# Side-chain swaps in a minibinder against a Fulvivirga winged helix protein

The target is a winged helix DNA-binding protein from Fulvivirga, possibly a single domain of it.

Target sequence: MTDIIEKLGFLSGGSRFRRIYEKLQISGDRIYKDSGLGFKSSWFPVYYVLSRTEEPQTIMEITNQITFSHITVKNIVKELEKEGLVHVSANPEDKRSKLVSLTPKGLKLLDKLNPVWEQISGALREILVAGHPEIIAILERIDNELERNPLHERVSTR

Starting binder sequence: MEYYREYFEKLLRYFPGRFGFLVDSFARKKGLTYDELLDDPEFQRELDEWIDYFQRKYGRRRRR

Computed backbone of the complex, before any changes:
Amino acid sequence: MTDIIEKLGFLSGGSRFRRIYEKLQISGDRIYKDSGLGFKSSWFPVYYVLSRTEEPQTIMEITNQITFSHITVKNIVKELEKEGLVHVSANPEDKRSKLVSLTPKGLKLLDKLNPVWEQISGALREILVAGHPEIIAILERIDNELERNPLHERVSTR
Amino acid sequence: MEYYREYFEKLLRYFPGRFGFLVDSFARKKGLTYDELLDDPEFQRELDEWIDYFQRKYGRRRRR
Repeated sequence: MTDIIEKLGFLSGGSRFRRIYEKLQISGDRIYKDSGLGFKSSWFPVYYVLSRTEEPQTIMEITNQITFSHITVKNIVKELEKEGLVHVSANPEDKRSKLVSLTPKGLKLLDKLNPVWEQISGALREILVAGHPEIIAILERIDNELERNPLHERVSTR
Repeated sequence: MEYYREYFEKLLRYFPGRFGFLVDSFARKKGLTYDELLDDPEFQRELDEWIDYFQRKYGRRRRR
């Protein structure tokens, strides 16, 4: 029996992406759990940004690199801090902002995550390419189109 | 205290951003010099975590 999302064509476009995203996040969380790792799929973009540089970064600097909402990044950083994975301290250059960096516990987890991320990347390639061989380029074009002329600017609301 | 000082200097060389950030944040928070931090119990707990990570990553006897 076909669900409602399948029946709506382009009208359910956003819901199709959300459903795929949620399936991938559930699978990722299961992979981390089965690997004995204290990691969550939702943490990945923030954790990856922190892993790429030795320099502490502000929440705004992290946000700008992944174009998530500032609130989403702030909440992920709070979760990471609660788990002891990051160190957070006031920015001496701007006391209203905070700097974030990986702790030793965070670095130990990162070292274990790297080989798992390689395996996840391979599996994601299989899944996504099964949809279309050029899927990454297609997603990049869609993302750029939303930036160029967002959905709300294409609809007349008089 | 030579143990903590030796590792403190190594860690600043290997992790100037990440460990340096911790050091500076503790020094400001506590109003202490770097030398005074080496005797601070709260900082010593953090330093122990960094030493453990360093030894795991770069230790001579990684075999078990």

All structures and binding effects described here are computed predictions, not measurements.

## Trial 1

Tryptophan in place of binder Leu22 and phenylalanine in place of Tyr53 make a poorer predicted binder than the starting design, which remains the template, the best design so far. Trp22 still rests on target His87. Phe53 keeps target Leu107 and Lys108 but loses Pro104 and, lacking a hydroxyl, the hydrogen bond to Asp111. That bond may matter, although binder Phe21 and Arg28 also lose some packing.

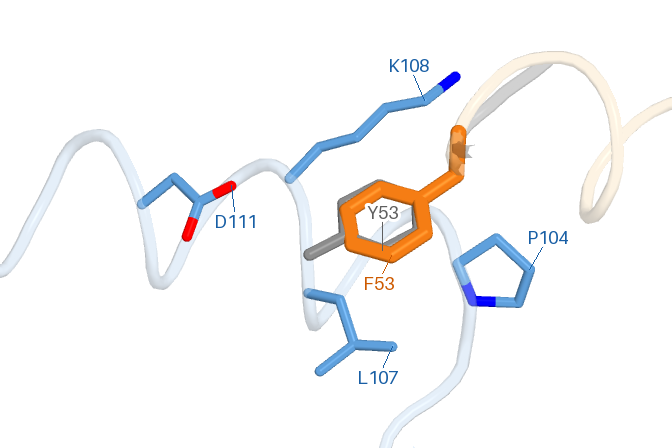
Phenylalanine in place of Tyr53 near target Pro104, Leu107, Lys108 and Asp111, with the old side chain gray, the new one orange and target residues blue. Each close-up shows one of several predicted models, with close polar atoms joined by dashes; a bond that most other predictions lack is treated as absent in the text.

## Trial 2

With arginine in place of binder Gly17 and leucine in place of Arg28, the design is a far poorer predicted binder and has no reliable docked position. In the template's second helix, the Gly17 backbone hydrogen-bonds to target Glu54, while Arg28 lies against target Pro92. A large side chain at 17 may crowd this close approach, but the swaps are not tested separately.

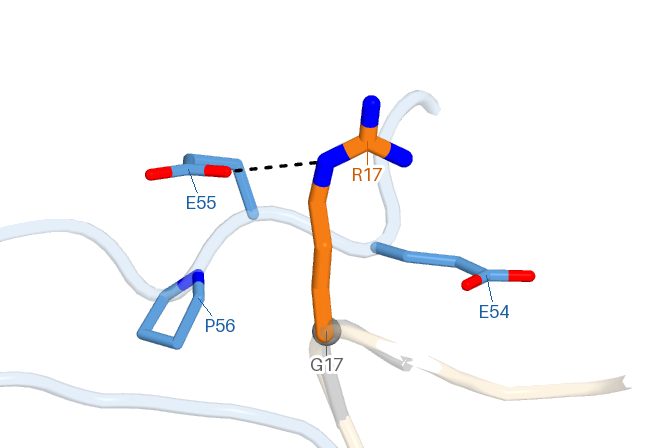
Arginine in place of Gly17, with target Glu54, Glu55 and Pro56.

## Trial 3

Glutamine in place of binder Glu49 and proline in place of Arg56, both in the fourth helix, leave predicted binding about the same. Gln49 retains the contact with target Pro104. Proline removes a positive charge beside target Lys108 but makes no lasting contact, and binder Arg18 loses its salt bridge to target Glu54. These effects may offset each other.

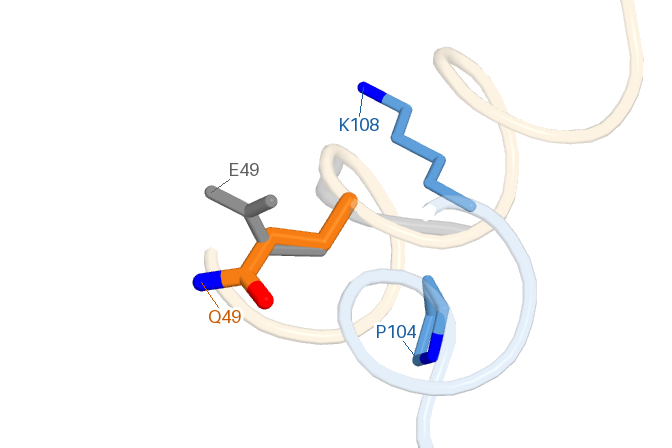
Glutamine in place of Glu49, with target Pro104 and Lys108.

## Trial 4

Lysine in place of binder Arg18, phenylalanine in place of Leu22 and valine in place of Arg28 yield a far poorer predicted binder. Lys18 keeps the salt bridge to target Glu54 and the hydrogen bond to the Thr53 backbone but misses the Leu50 backbone, which arginine's branched tip also reaches. Phe22 only grazes target His87, Val28 leaves target Pro92, and binder Phe15 comes off Glu54. A new salt bridge from binder Glu49 to target Lys108 evidently does not compensate.

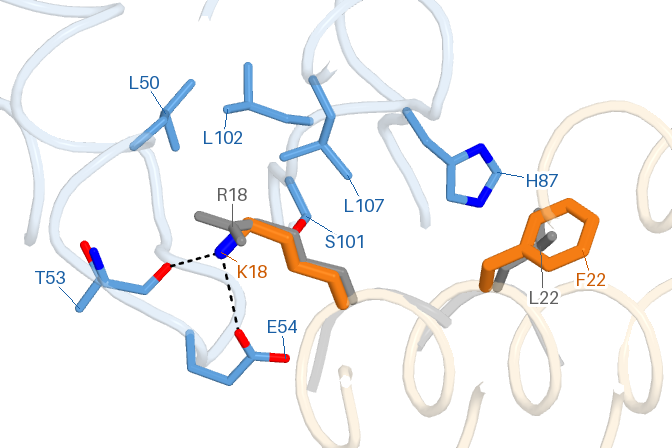
Lysine in place of Arg18 and phenylalanine in place of Leu22, with target Leu50, Thr53, Glu54 and His87.

## Trial 5

Glutamate in place of binder Arg13, tyrosine in place of Phe15 and methionine in place of Arg56 give a better predicted binder, which becomes the template. Position 13 has no steady target contact either way, and the loop residue at 15 still lies on target Glu54. Met56 replaces a like-charge encounter with neutral packing against target Lys108. This plausibly helps, though no variant isolates it.

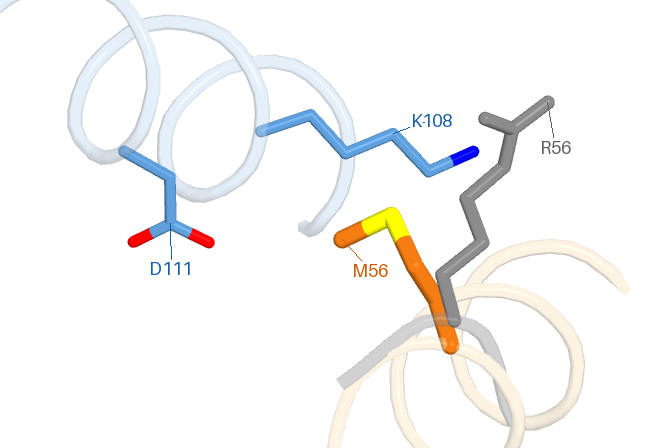
Methionine in place of Arg56, with target Lys108 and Asp111.

## Trial 6

Asparagine in place of binder Glu6, lysine in place of Leu32 and aspartate in place of Glu49 produce an equivalent predicted binder, so the template stays. Positions 6 and 32 do not engage the target, and the shorter Asp49 still reaches target Pro104.

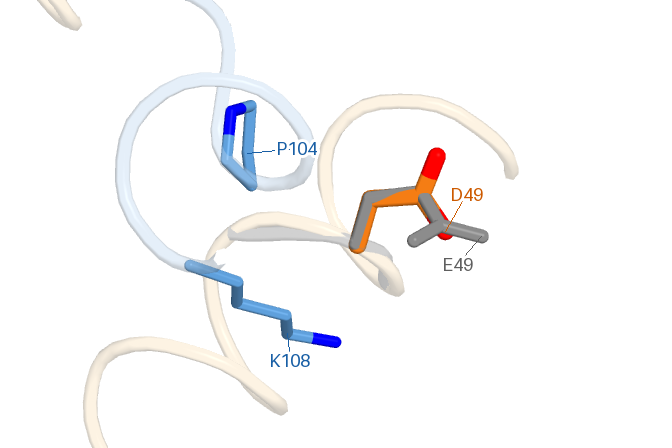
Aspartate in place of Glu49, with target Pro104 and Lys108.

## Trial 7

Alanine in place of binder Tyr15, valine in place of Arg18 and alanine in place of Lys57 result in a far poorer predicted binder, whose placement is uncertain. The swaps remove the ring on target Glu54, the side-chain hydrogen bonds to the target's Leu50 and Thr53 backbone, and the salt bridge to target Asp111. Small nonpolar residues cannot supply these interactions, though the share of each loss is unknown.

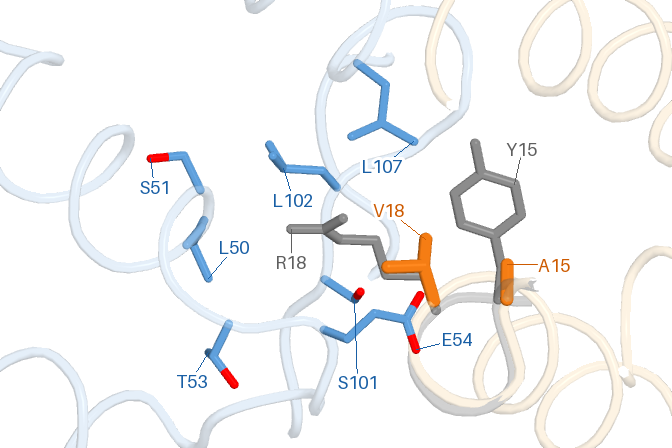
Valine in place of Arg18 and alanine in place of Tyr15, laid onto the template's pose, with target Leu50, Thr53, Glu54 and Leu107.

## Trial 8

The variant with arginine in place of binder Tyr15, glutamate in place of Pro16 and isoleucine in place of Leu22 is a far poorer predicted binder. Arg15 scarcely meets target Glu54 despite their opposite charges, and Glu16 puts a negative charge beside it where proline made only a glancing contact. Ile22 preserves packing on target His87. Binder Arg18 loses a backbone hydrogen bond to Glu54 and Phe21 loses target Val100, suggesting a disturbed second helix.

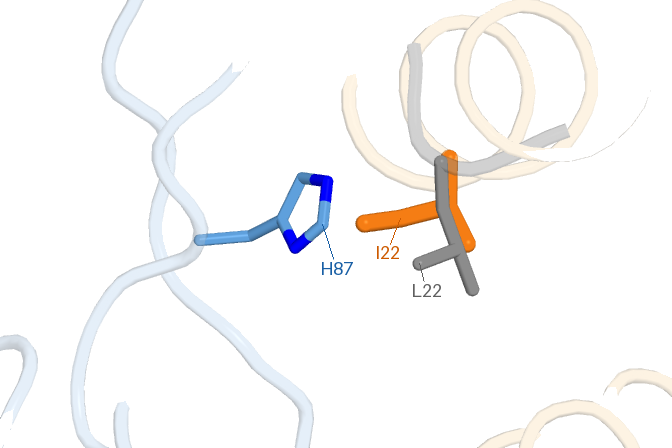
Isoleucine in place of Leu22, with target His87.

## Trial 9

Serine in place of binder Met1 and methionine in place of Phe26 make a better predicted binder, and both swaps enter the template. Neither the N-terminal residue nor position 26 in the second helix holds a target contact before or after, so the contacts do not explain the gain.

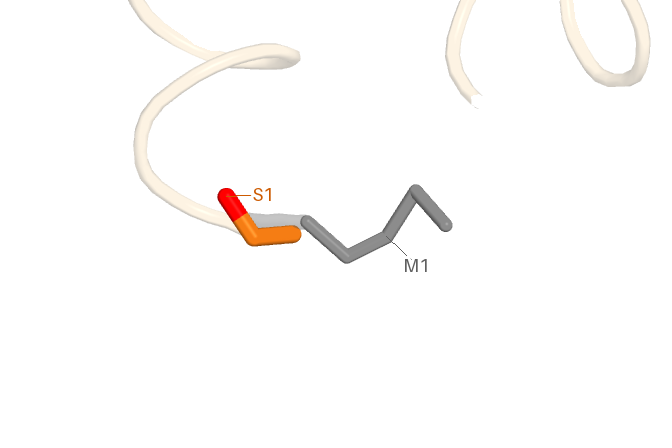
Serine in place of Met1, with no target residue near enough to draw.

## Trial 10

With aspartate in place of binder Glu49, glutamate in place of Gln55 and proline in place of Arg63, predicted binding is essentially unchanged, and the swaps are dropped. Asp49 takes over the packing on target Pro104. The binder's positions 55, in the fourth helix, and 63, in the tail, have no stable target contact.

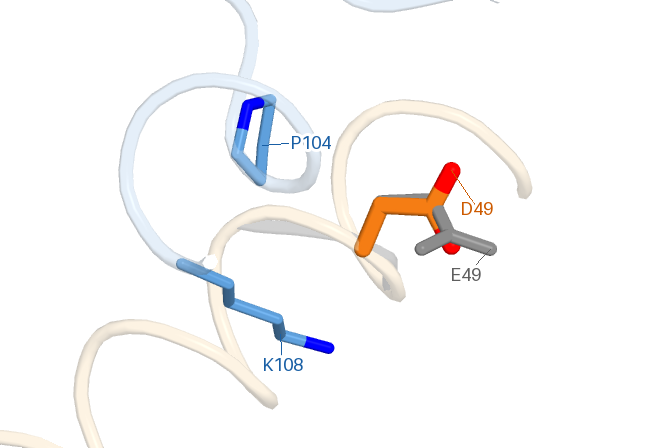
Aspartate in place of Glu49, beside target Pro104 and Lys108.

## Trial 11

Asparagine in place of binder Tyr15 and glutamate in place of Tyr53 give a far poorer predicted binder that cannot be placed with confidence. One lost ring lay on target Glu54. The other covered target Pro104, Leu107 and Lys108 and hydrogen-bonded to Asp111. Glutamate probably suits that site badly, offering little nonpolar surface and a charge like that of Asp111, but Asn15 may also contribute.

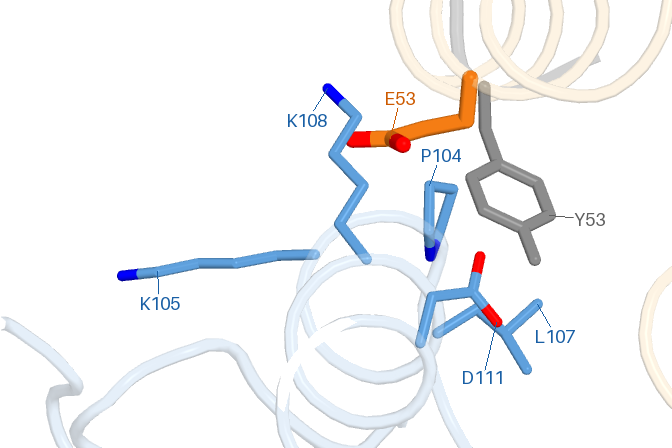
Glutamate in place of Tyr53, laid onto the template's pose, with target Pro104, Leu107, Lys108 and Asp111.

## Trial 12

Asparagine in place of binder Glu6, glutamate in place of Asp39 and aspartate in place of Glu49 yield a comparable predicted binder, and the template is retained. Positions 6 and 39, in the first and third helices, form no persistent target contacts. Position 49 stays on target Pro104.

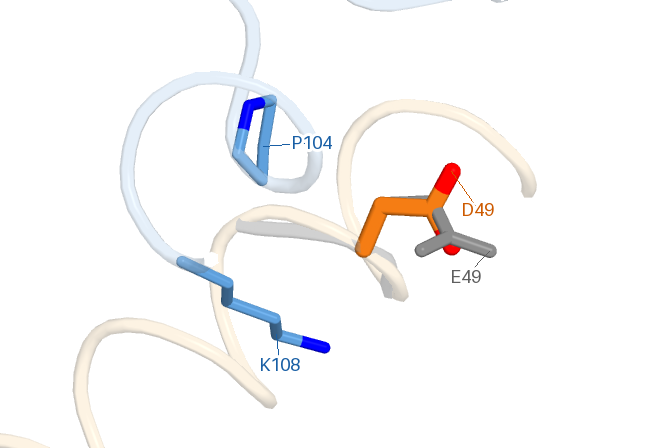
Aspartate in place of Glu49, near target Pro104 and Lys108.

## Trial 13

Aspartate in place of both binder Glu9 and Glu49 makes little difference to predicted binding. Each swap shortens a side chain while keeping its charge. Position 9 remains outside the interface, and the contact between position 49 and target Pro104 survives.

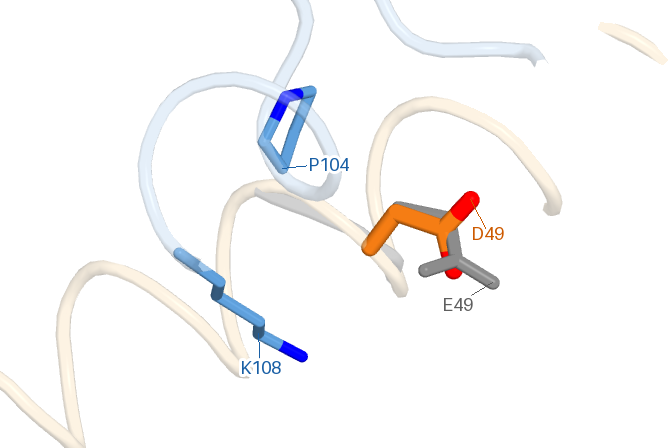
Aspartate in place of Glu49, shown with target Pro104 and Lys108.

## Trial 14

Lysine in place of binder Leu32 and aspartate in place of Glu49 give neither a better nor a poorer predicted binder. The added charge sits in a loop that does not meet the target at this position. Asp49 again packs against target Pro104, suggesting that glutamate's extra length is unnecessary.

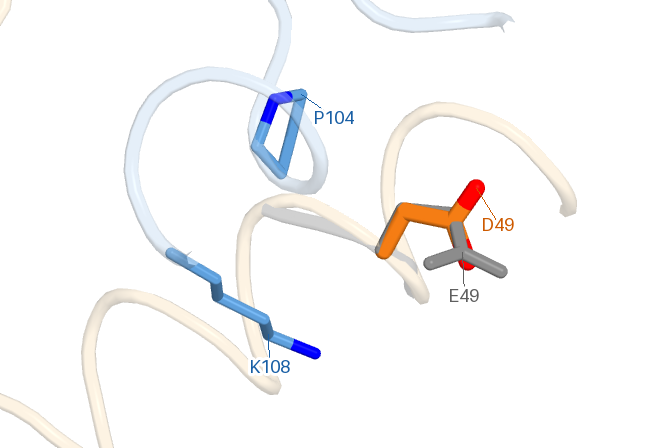
Aspartate in place of Glu49, alongside target Pro104 and Lys108.

## Trial 15

With leucine in place of binder Lys10, lysine in place of Leu32 and phenylalanine in place of Tyr58, predicted binding stays level with the template. None of these positions holds a target contact in either design, which may explain why their changes in polarity are tolerated.

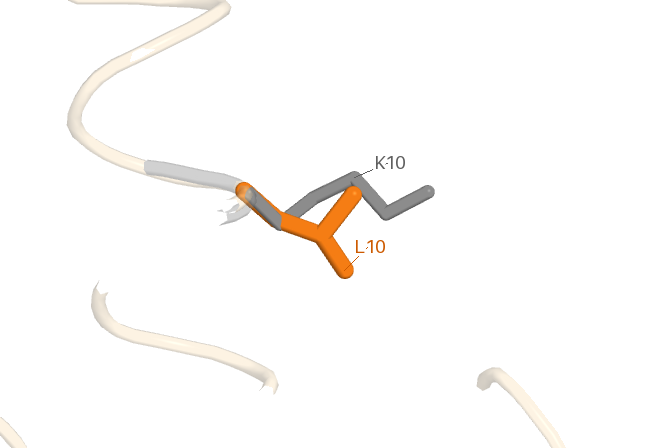
Leucine in place of Lys10, with no target residue within drawing range.

## Trial 16

Threonine in place of binder Tyr14 and phenylalanine in place of Tyr15 produce a similar predicted binder, and neither is adopted. Position 14 only brushes target Glu54 with either residue. Phe15 rests on Glu54 as tyrosine does, so the hydroxyl appears dispensable.

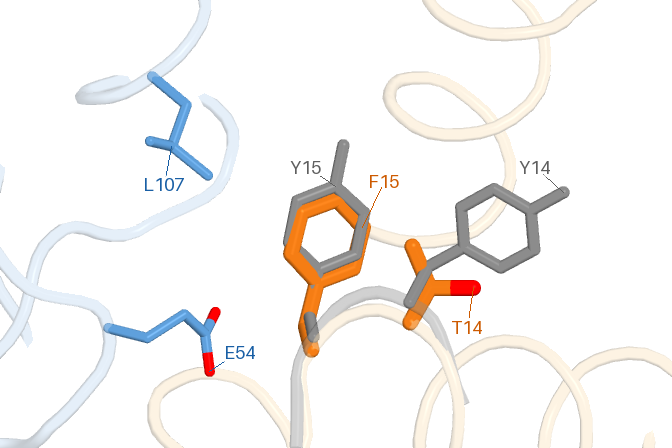
Phenylalanine in place of Tyr15 and threonine in place of Tyr14, with target Glu54 and Leu107.

## Trial 17

Tyrosine in place of binder Arg18 and valine in place of Tyr53 make a far poorer predicted binder. Tyr18 still packs against target Glu54, Leu102 and Leu107, but loses the salt bridge and the hydrogen bonds to the backbone of Leu50, Thr53 and Glu54. Val53 keeps target Pro104 and Lys108 while losing Leu107 and Asp111. Binder Tyr15 also leaves Glu54. New contacts, from binder Pro16 to Glu54 and binder Glu49 to Lys108, apparently cannot replace these losses.

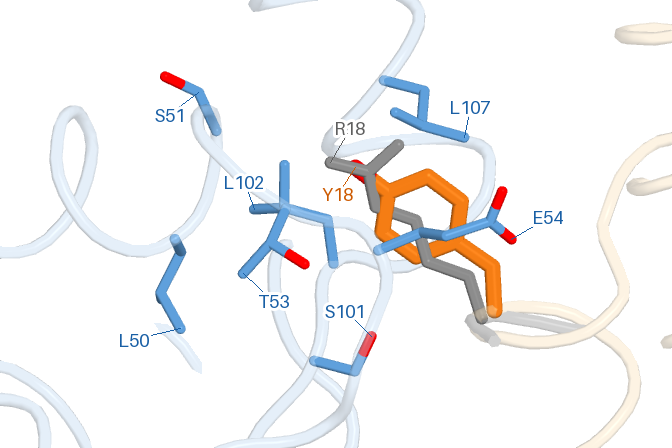
Tyrosine in place of Arg18, with target Leu50, Thr53, Glu54, Leu102 and Leu107.

## Trial 18

Lysine in place of binder Arg18, leucine in place of Phe21 and lysine in place of Glu49 give a far poorer predicted binder with no dependable binding orientation. Lysine has fewer hydrogen-bond donors than arginine. Leucine probably covers less of the patch occupied by Phe21, formed by target Pro56, His87, Ser89, Leu99, Val100 and Ser101. Lys49 may also repel target Lys108. These possible causes cannot be separated.

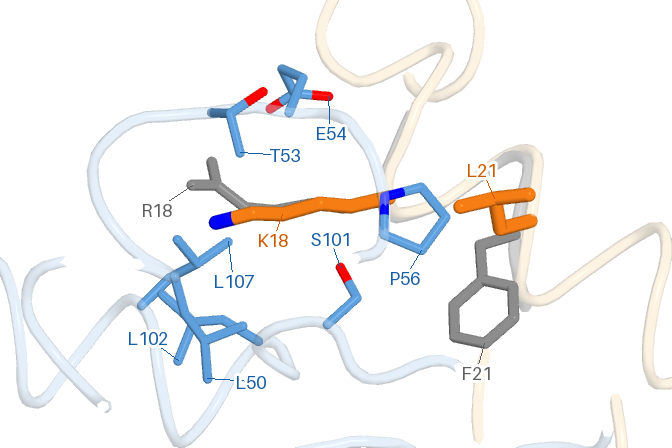
Lysine in place of Arg18 and leucine in place of Phe21, laid onto the template's pose, with target Leu50, Thr53, Glu54, Pro56 and Ser101.

## Final design and target preferences

The best design is the template from trial 9, which carries Ser1, Glu13, Tyr15, Met26 and Met56. It is a better predicted binder than the starting design, and its interface is modeled with confidence.

Final binder sequence: SEYYREYFEKLLEYYPGRFGFLVDSMARKKGLTYDELLDDPEFQRELDEWIDYFQMKYGRRRRR

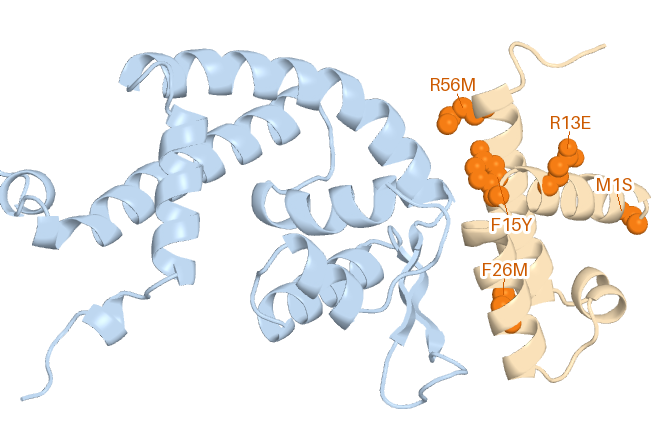
The final complex, with the target pale blue, the binder pale orange and side chains that differ from the start as orange spheres.

Around target Glu54, the predictions favor an aromatic ring at binder position 15, glycine at 17 and arginine at 18, which combines a salt bridge with hydrogen bonds to the target backbone. Every variant replacing Arg18 is a far poorer predicted binder, although each also carries other swaps. On the target's strands, the modeled interface relies on the Phe21 ring, with Leu22 and Ser25 at target His87. Binder Arg28 adds packing on target Pro92.

Along the target helix from Pro104 to Asp111, the predictions favor keeping binder Trp50 for packing, Tyr53 for both packing and hydrogen bonding, and Lys57 opposite Asp111. Neutral methionine at 56 appears to suit target Lys108, while position 49 tolerates glutamate, aspartate or glutamine.

The predictions argue against bulk at binder position 17, an acid at 16 and loss of the rings at 15, 21 or 53, and more tentatively against positive charge beside target Lys108. Because these swaps all come in combinations, each preference remains an inference.